# A minibinder for a desulfoferrodoxin domain protein

The target was a protein from Desulfovibrionaceae containing a desulfoferrodoxin ferrous iron-binding domain. Its site was a surface of β-strands and loops, mixing aromatic, aliphatic and charged side chains.

Target sequence: MNSRRKFMAMSAAAAAATFMPIASASASKGESSKYPQNVIFTQKYPGVWEGKAASHLPQVEVKNDTVTIRTMHPMTEKHYIVRHTLIDEDGNVIGAKTFSNTDKKAVSRFKIPAGNDEDKFYATSFCNKHDFWVAKVKL

Starting binder, 68 residues: MSEEIKKVLERVKKGELHDPSGLDLKEKETYHLTDKDGNYYIYSKKTGKLIDVIPEEKLAKLIIKVKQ

The predicted pose of the binder on its target:
């Protein structure tokens, strides 16, 4: 719980020192299934990346309380999967793994917290060339 | 574009940011990065300026509303 929220206080301060304030995309008004545009890609809505889902959509396997996320993508110095996250149905990040471009495979494993009986999660996979992909996970 | 991009690339080399997504893609008007904490940065290719920053917590809230 606390570790998932610490980014709000520290990241906001660091972001203000390094980056411009969050614009309209940070507003919570008028929520849309496609927002932010050109950032989130799915199998149904690949946008400019039509044909790229097979190599970019996170593939998920669940065994007991362990979720394994795999992106079937080459890992090379200039083209690789940068980060996976696991998100619960309330929108909390409950797992994250950042890869280096020398990692051999884009595979991550996360343990679902005890007491969590939700049956819907989201897996994400960010590619440094083909953007951010999301797949729904059913337990 | 060269000076702002050079500064971004220096941060990438330091491991503070990941490689930009879409920078060399002609059909995109923006490029994107994430930092080590999962914050998502959107830059204009035309102006080189930062358009938006989406904190990881906020991006996650938006993701659960996207149709699959």
């Amino acid at each position: 719980m606390n570790s998932r929220r610490k980014f709000m206080a520290m990241s906001a301060a660091a972001a203000a020192a390094t980056f411009m304030p969050i614009a309209s995309a940070s507003a919570s008004k008028g929520e849309s299934s496609k927002y932010p545009q050109n950032v989130i890609f799915t199998q149904k809505y690949p946008g400019v990346w039509e044909g790229k889902a097979a190599s970019h959509l996170p593939q998920v396997e669940v065994k007991n309380d362990t979720v394994t996320i795999r992106t079937m993508h080459p890992m090379t110095e200039k083209h690789y999967i940068v980060r996976h996250t696991l998100i619960d149905e309330d929108g909390n990040v409950i797992g994250a793994k950042t890869f280096s471009n020398t990692d051999k495979k884009a595979v991550s494993r996360f343990k679902i917290p005890a007491g969590n009986d939700e049956d819907k999660f989201y897996a994400t996979s960010f590619c440094n060339k083909h953007d951010f992909w999301v797949a729904k996970v059913k337990l | 574009m060269s000076e702002e991009i050079k500064k971004v690339l220096e941060r990438v080399k330091k491991g503070e940011l990941h490689d930009p997504s879409g920078l060399d893609l002609k059909e995109k008007e923006t490029y994107h990065l994430t930092d080590k904490d999962g914050n998502y940065y959107i830059y204009s290719k035309k102006t080189g300026k930062l358009i938006d920053v989406i904190p990881e917590e906020k991006l996650a809230k938006l993701i659960i509303k996207v149709k699959q």

The target's strands presented R83, I87, F126 and F132, and its loops added I40, W49, K129 and D131. The binder met them through its loops, strands and second helix. Each step was made from and compared with the reference, the best design up to that point. All structures and binding changes described here were computational predictions rather than experimental observations.

## Step 1: R11F

R11F left predicted binding essentially unchanged and was not kept. Neither arginine nor phenylalanine at this position in the binder's first helix made lasting contact with the target, although the pose moved.

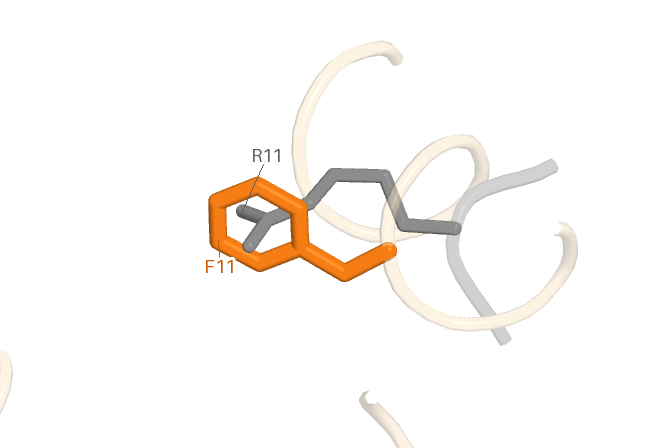
R11F, with no target residue near enough to draw; close-ups show old side chains in gray, new ones in orange and target residues in blue. Dashes in these pictures mark polar contacts in a single prediction; only those that persist from model to model count as bonds in the text.

## Step 2: E27Q + T34M

E27Q + T34M was predicted to bind far better and became the reference. In the binder's first strand, threonine had touched only target F126, whereas methionine also reached R83 and F132. A long, flexible, nonpolar side chain plausibly suited this aromatic surface. Binder Q27 merely grazed target V48 from a loop position previously without steady contact. Methionine was thus the likelier contributor, though it was not tested alone.

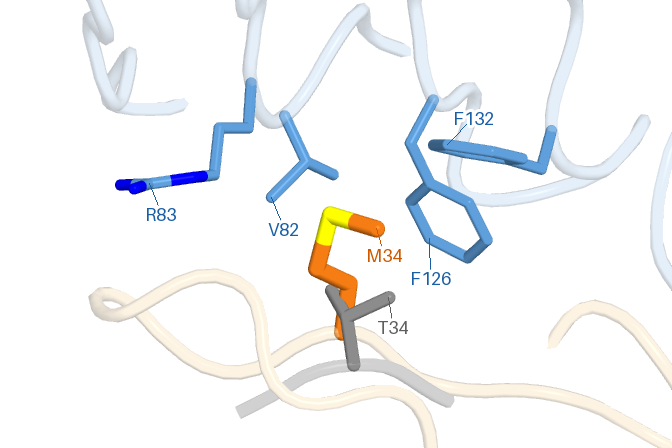
T34M beside target V82, R83, F126 and F132.

## Step 3: M34D + E56W

M34D + E56W scored far below the reference and was discarded. The variant could not be placed reliably, so its contacts were unknown. Aspartate put a charge where methionine had met aromatic rings, while tryptophan removed the carboxylate that paired the binder's second helix with target R83. Either could have been responsible.

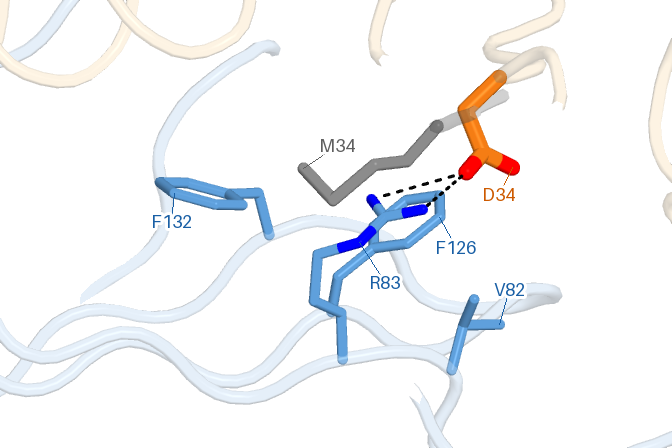
M34D with target V82, R83, F126 and F132.

## Step 4: H18S + Q27E

Predicted binding improved with H18S + Q27E, which became the reference and restored the original E27. Binder loop residue 18 exchanged target K78 for V82, and E27 settled against target V48 and W49. In the shifted pose, the backbone of binder D19 gained hydrogen bonds to target Y80 and N128, and binder S21 gained one to the K78 backbone. The smaller serine may have let this loop reseat, but the substitutions were not separated.

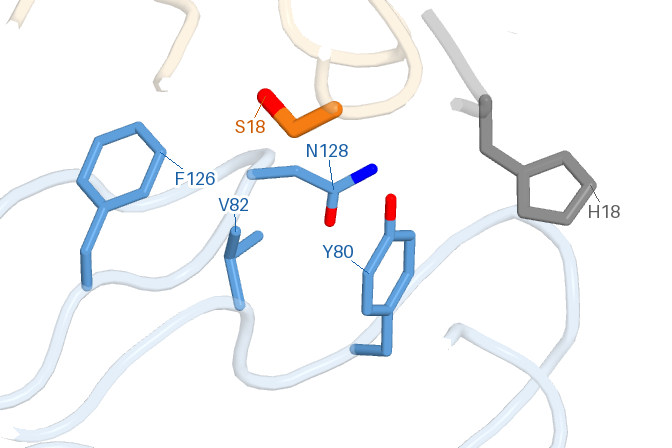
H18S near target Y80, V82, F126 and N128.

## Step 5: D37E + L59K

D37E + L59K was predicted to bind worse and was dropped. In the binder's second helix, L59 had rested against target I40 and F132. Lysine retained only F132, and binder I63 also lost I40. Charge in this nonpolar patch may have outweighed the backbone hydrogen bond from binder loop residue E37 to target R83, which aspartate had only brushed.

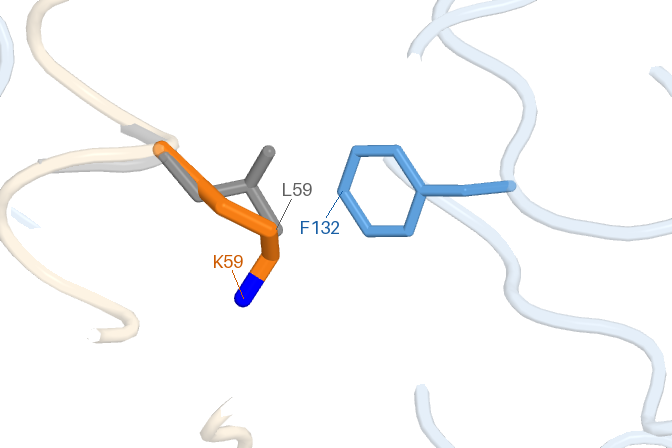
L59K beside target F132.

## Step 6: H32V + E56D

H32V + E56D greatly reduced predicted binding, and the reference stood. Valine in the binder's first strand still met target F126 but could not replace histidine's hydrogen bond to D131. The shorter D56 preserved the salt bridge to target R83 but lost V93. The pose moved, and the loop hydrogen bonds gained in step 4 disappeared. This step alone could not apportion the loss.

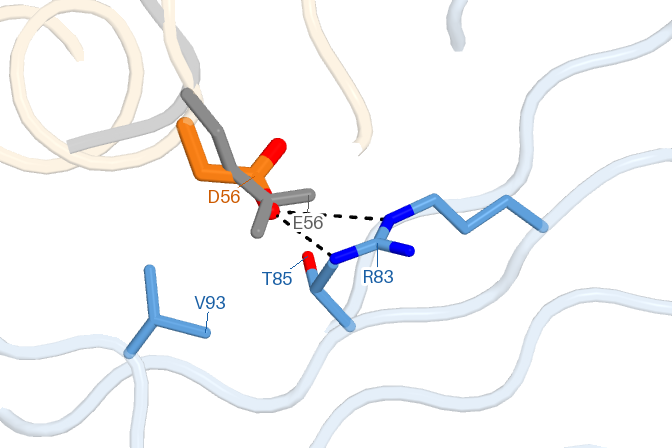
E56D with target R83, T85 and V93.

## Step 7: Y40L

Y40L was predicted to be damaging and was rejected. Tyrosine in the binder's second strand had spanned target V39 and F126, while leucine reached only F126. Binder I63 also lost target I40 as the pose shifted. The ring's breadth apparently mattered beyond simple hydrophobicity.

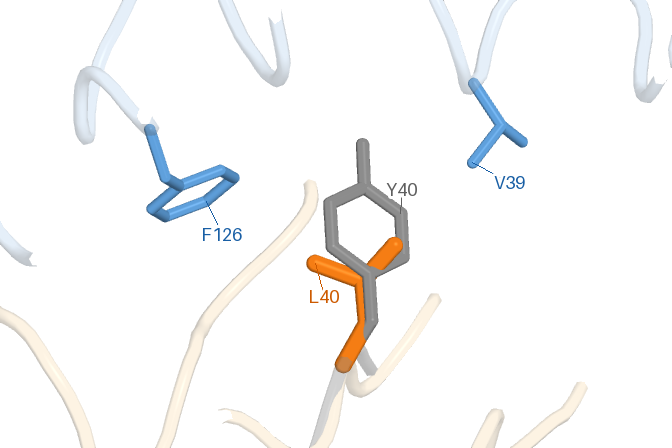
Y40L beside target V39 and F126.

## Step 8: K61L

K61L was predicted to be tolerated, without a gain, and the reference remained. Lysine on the binder's second helix had hydrogen-bonded to the backbone of target D90 and lain against G91. Leucine only skimmed both. The bond was perhaps worth little, as is common where water competes, or was offset by a new contact between binder D52 and target Y35.

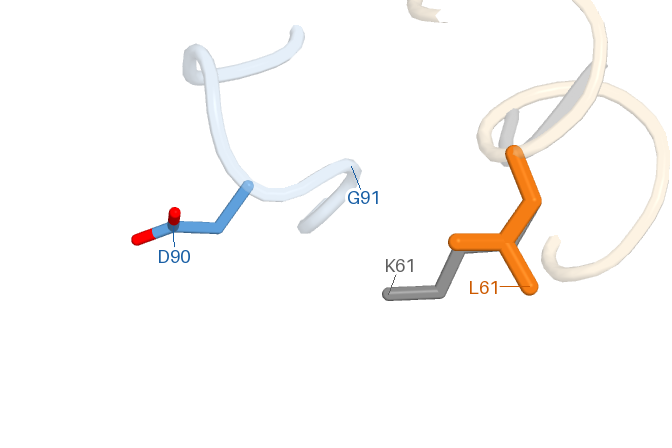
K61L near target D90 and G91.

## Step 9: L59I + A60F

L59I + A60F was predicted to bind far worse and was set aside. Isoleucine kept leucine's target partners, I40 and F132, and phenylalanine extended alanine's contact with I87 to T85 and V93. Yet the pose changed, separating binder E27 from target V48 and binder H32 from target F126. The bulky ring may have displaced the second helix, or β-branched isoleucine may have suited that helix poorly.

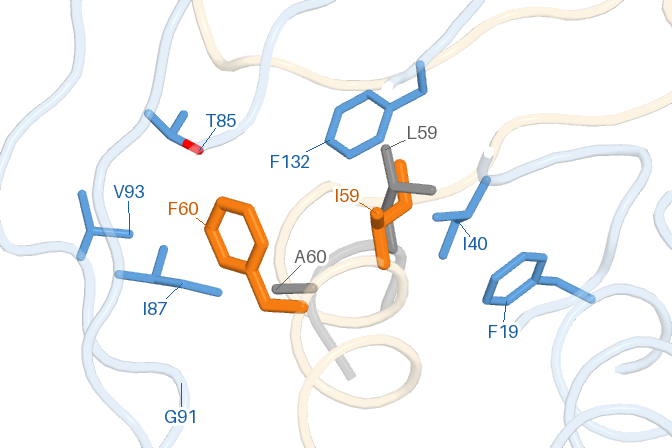
L59I + A60F among target I40, T85, I87, V93 and F132.

## Step 10: L25R + K36R

With L25R + K36R, predicted binding was about unchanged, so neither loop substitution was retained. Binder R25 stayed against target W49, losing K129 but hydrogen-bonding to the V48 backbone, while nearby loop bonds rearranged. Binder residue 36 bonded to target R83 and T98 through its backbone in both designs, which probably made its side chain less important.

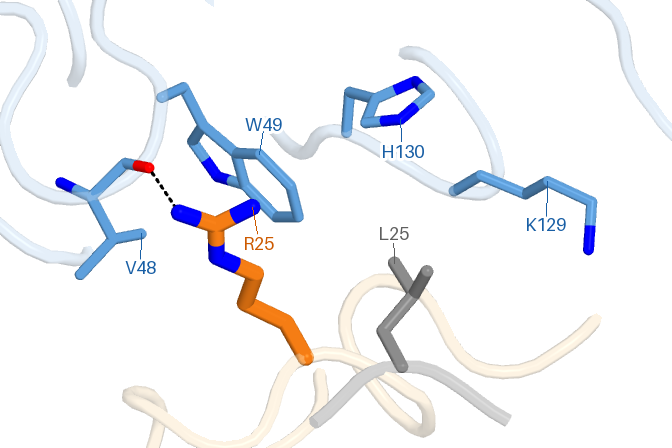
L25R with target V48, W49, K129 and H130.

## Step 11: L33V

L33V was predicted to be advantageous and was carried into the reference. Leucine and valine alike made only glancing contact with target F126, and binder S21 gained a hydrogen bond to target N128. The contacts at position 33 did not explain the improvement, though valine's preference for β-structure may have helped the binder's first strand.

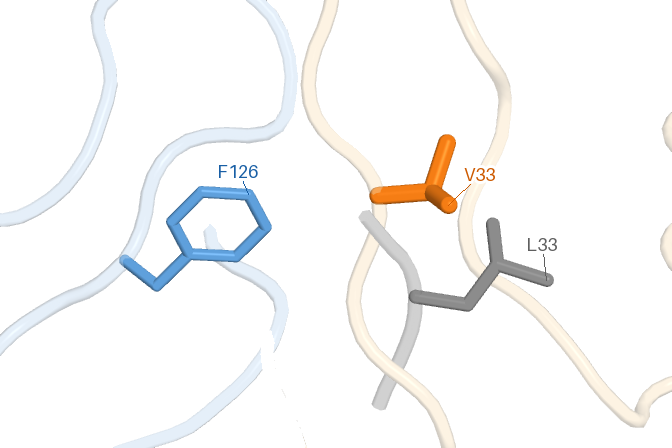
L33V near target F126.

## Step 12: S21D

S21D scored far below the reference and was not adopted. This binder loop serine had hydrogen-bonded to target N128 and the K78 backbone. Aspartate touched N128 and K129 but made neither bond, and brought its negative charge close to target D131. Repulsion probably contributed to the altered pose, in which binder D19 also lost its backbone hydrogen bonds.

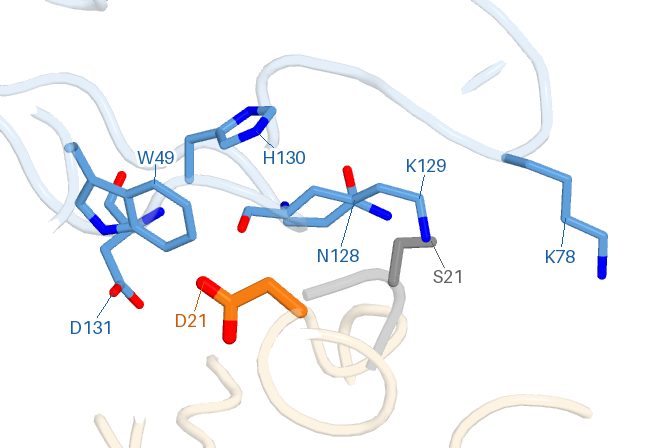
S21D among target K78, N128, K129 and D131.

## Step 13: D19F + N39F

Predicted binding was reduced by D19F + N39F, and the pair was dropped. Binder D19 had formed a salt bridge with target K78 and backbone hydrogen bonds to Y80 and N128, whereas phenylalanine simply leaned on N128. Binder residue 39, in the second strand, had no persistent target contact in either form, making the lost polar bonds the likelier cause.

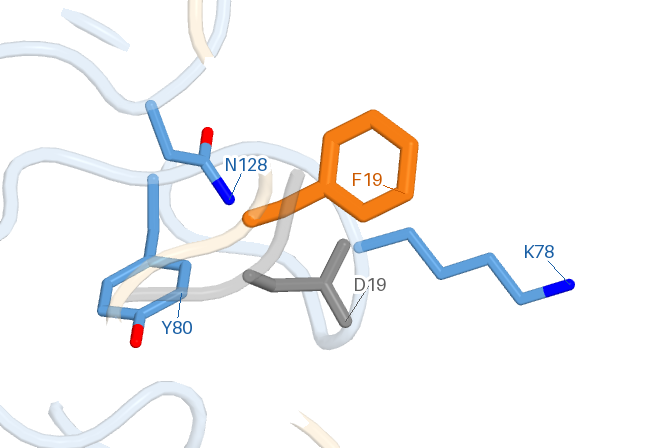
D19F beside target K78, Y80 and N128.

## Step 14: S21Y + Y40K

S21Y + Y40K was predicted to bind worse, leaving the reference in place. Binder Y21 gave up serine's hydrogen bonds and lay against target V48 and W49 in a shifted pose. Binder K40 kept target V39 but traded F126 for a salt bridge with D131. The new contacts apparently did not repay those lost.

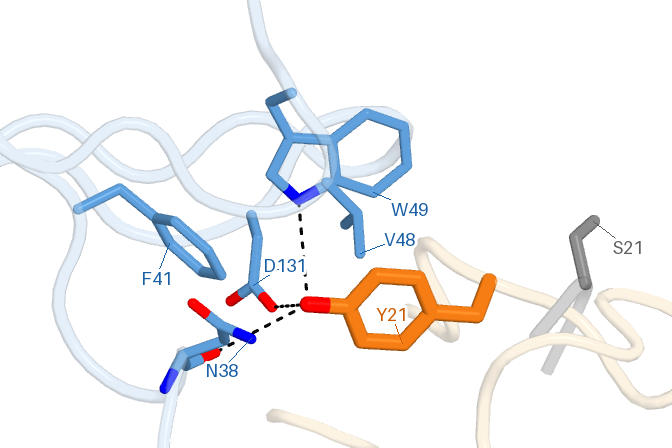
S21Y with target N38, F41, V48, W49 and D131.

## Step 15: E56D

E56D alone was predicted to be severely damaging and was rejected. Glutamate had engaged target R83 and V93, but the aspartate variant had no dependable placement. This substitution could therefore have accounted for the loss in step 6, where the salt bridge survived. Both results suggested that glutamate's length mattered and that charge alone was insufficient.

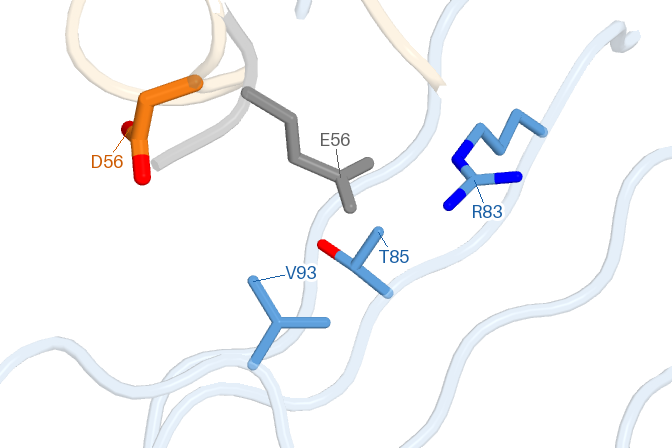
E56D laid onto the reference pose, with target R83, T85 and V93.

## Step 16: L25F + Y40L

L25F + Y40L scored below the reference and was not kept. Binder F25 preserved leucine's contacts with target W49 and K129. Binder L40 again missed target V39, and binder L59 lost target I40. The result resembled Y40L alone, with no sign of rescue by phenylalanine.

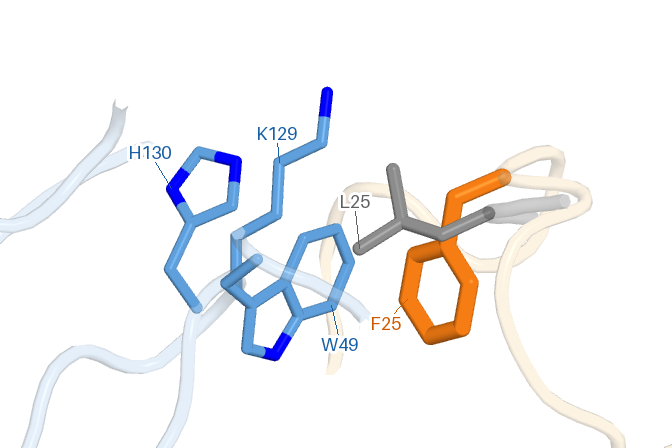
L25F near target W49, K129 and H130.

## The resulting design

The best design was the reference from step 11, differing from the start by H18S + L33V + T34M. It was predicted to bind far better than the start, with a confidently modelled interface.

Final sequence: MSEEIKKVLERVKKGELSDPSGLDLKEKETYHVMDKDGNYYIYSKKTGKLIDVIPEEKLAKLIIKVKQ

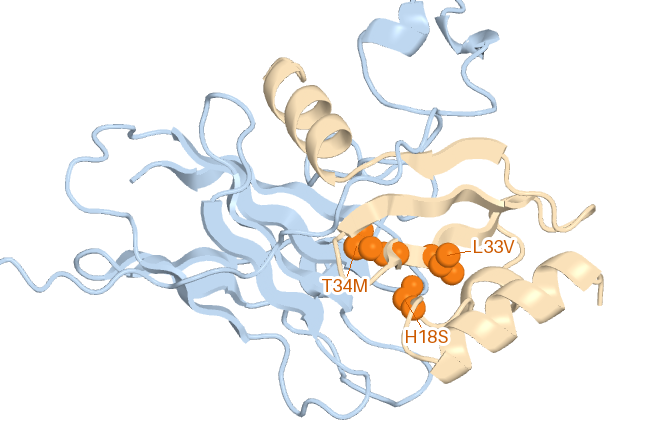
The final complex, with the target pale blue, the binder pale orange and side chains that differ from the start as orange spheres.

## What the target wanted

On the binder's strands, the predictions favored methionine at 34 against target R83, F126 and F132, tyrosine at 40 across target V39 and F126, and valine at 33. Binder H32 supplied a hydrogen bond to target D131, though its value was not isolated.

On the binder's second helix, they favored glutamate at 56, long enough to reach both target R83 and V93. Paired substitutions pointed less firmly to leucine at 59 and a small residue at 60. Binder I63 and I64 added broad contacts but were never varied.

In the binder's loop, the preferred side chains were small and polar: serine at 18, aspartate at 19 opposite target K78, and a hydrogen-bonding serine at 21. Binder positions 11, 25, 36 and 61 appeared more permissive.

The predictions argued most clearly against a negative charge at binder position 21, a shorter acid at 56 and loss of the ring at 40. Combined substitutions also cautioned against charge at 34 or 59 and bulky aromatics at 19, 21, 56 or 60.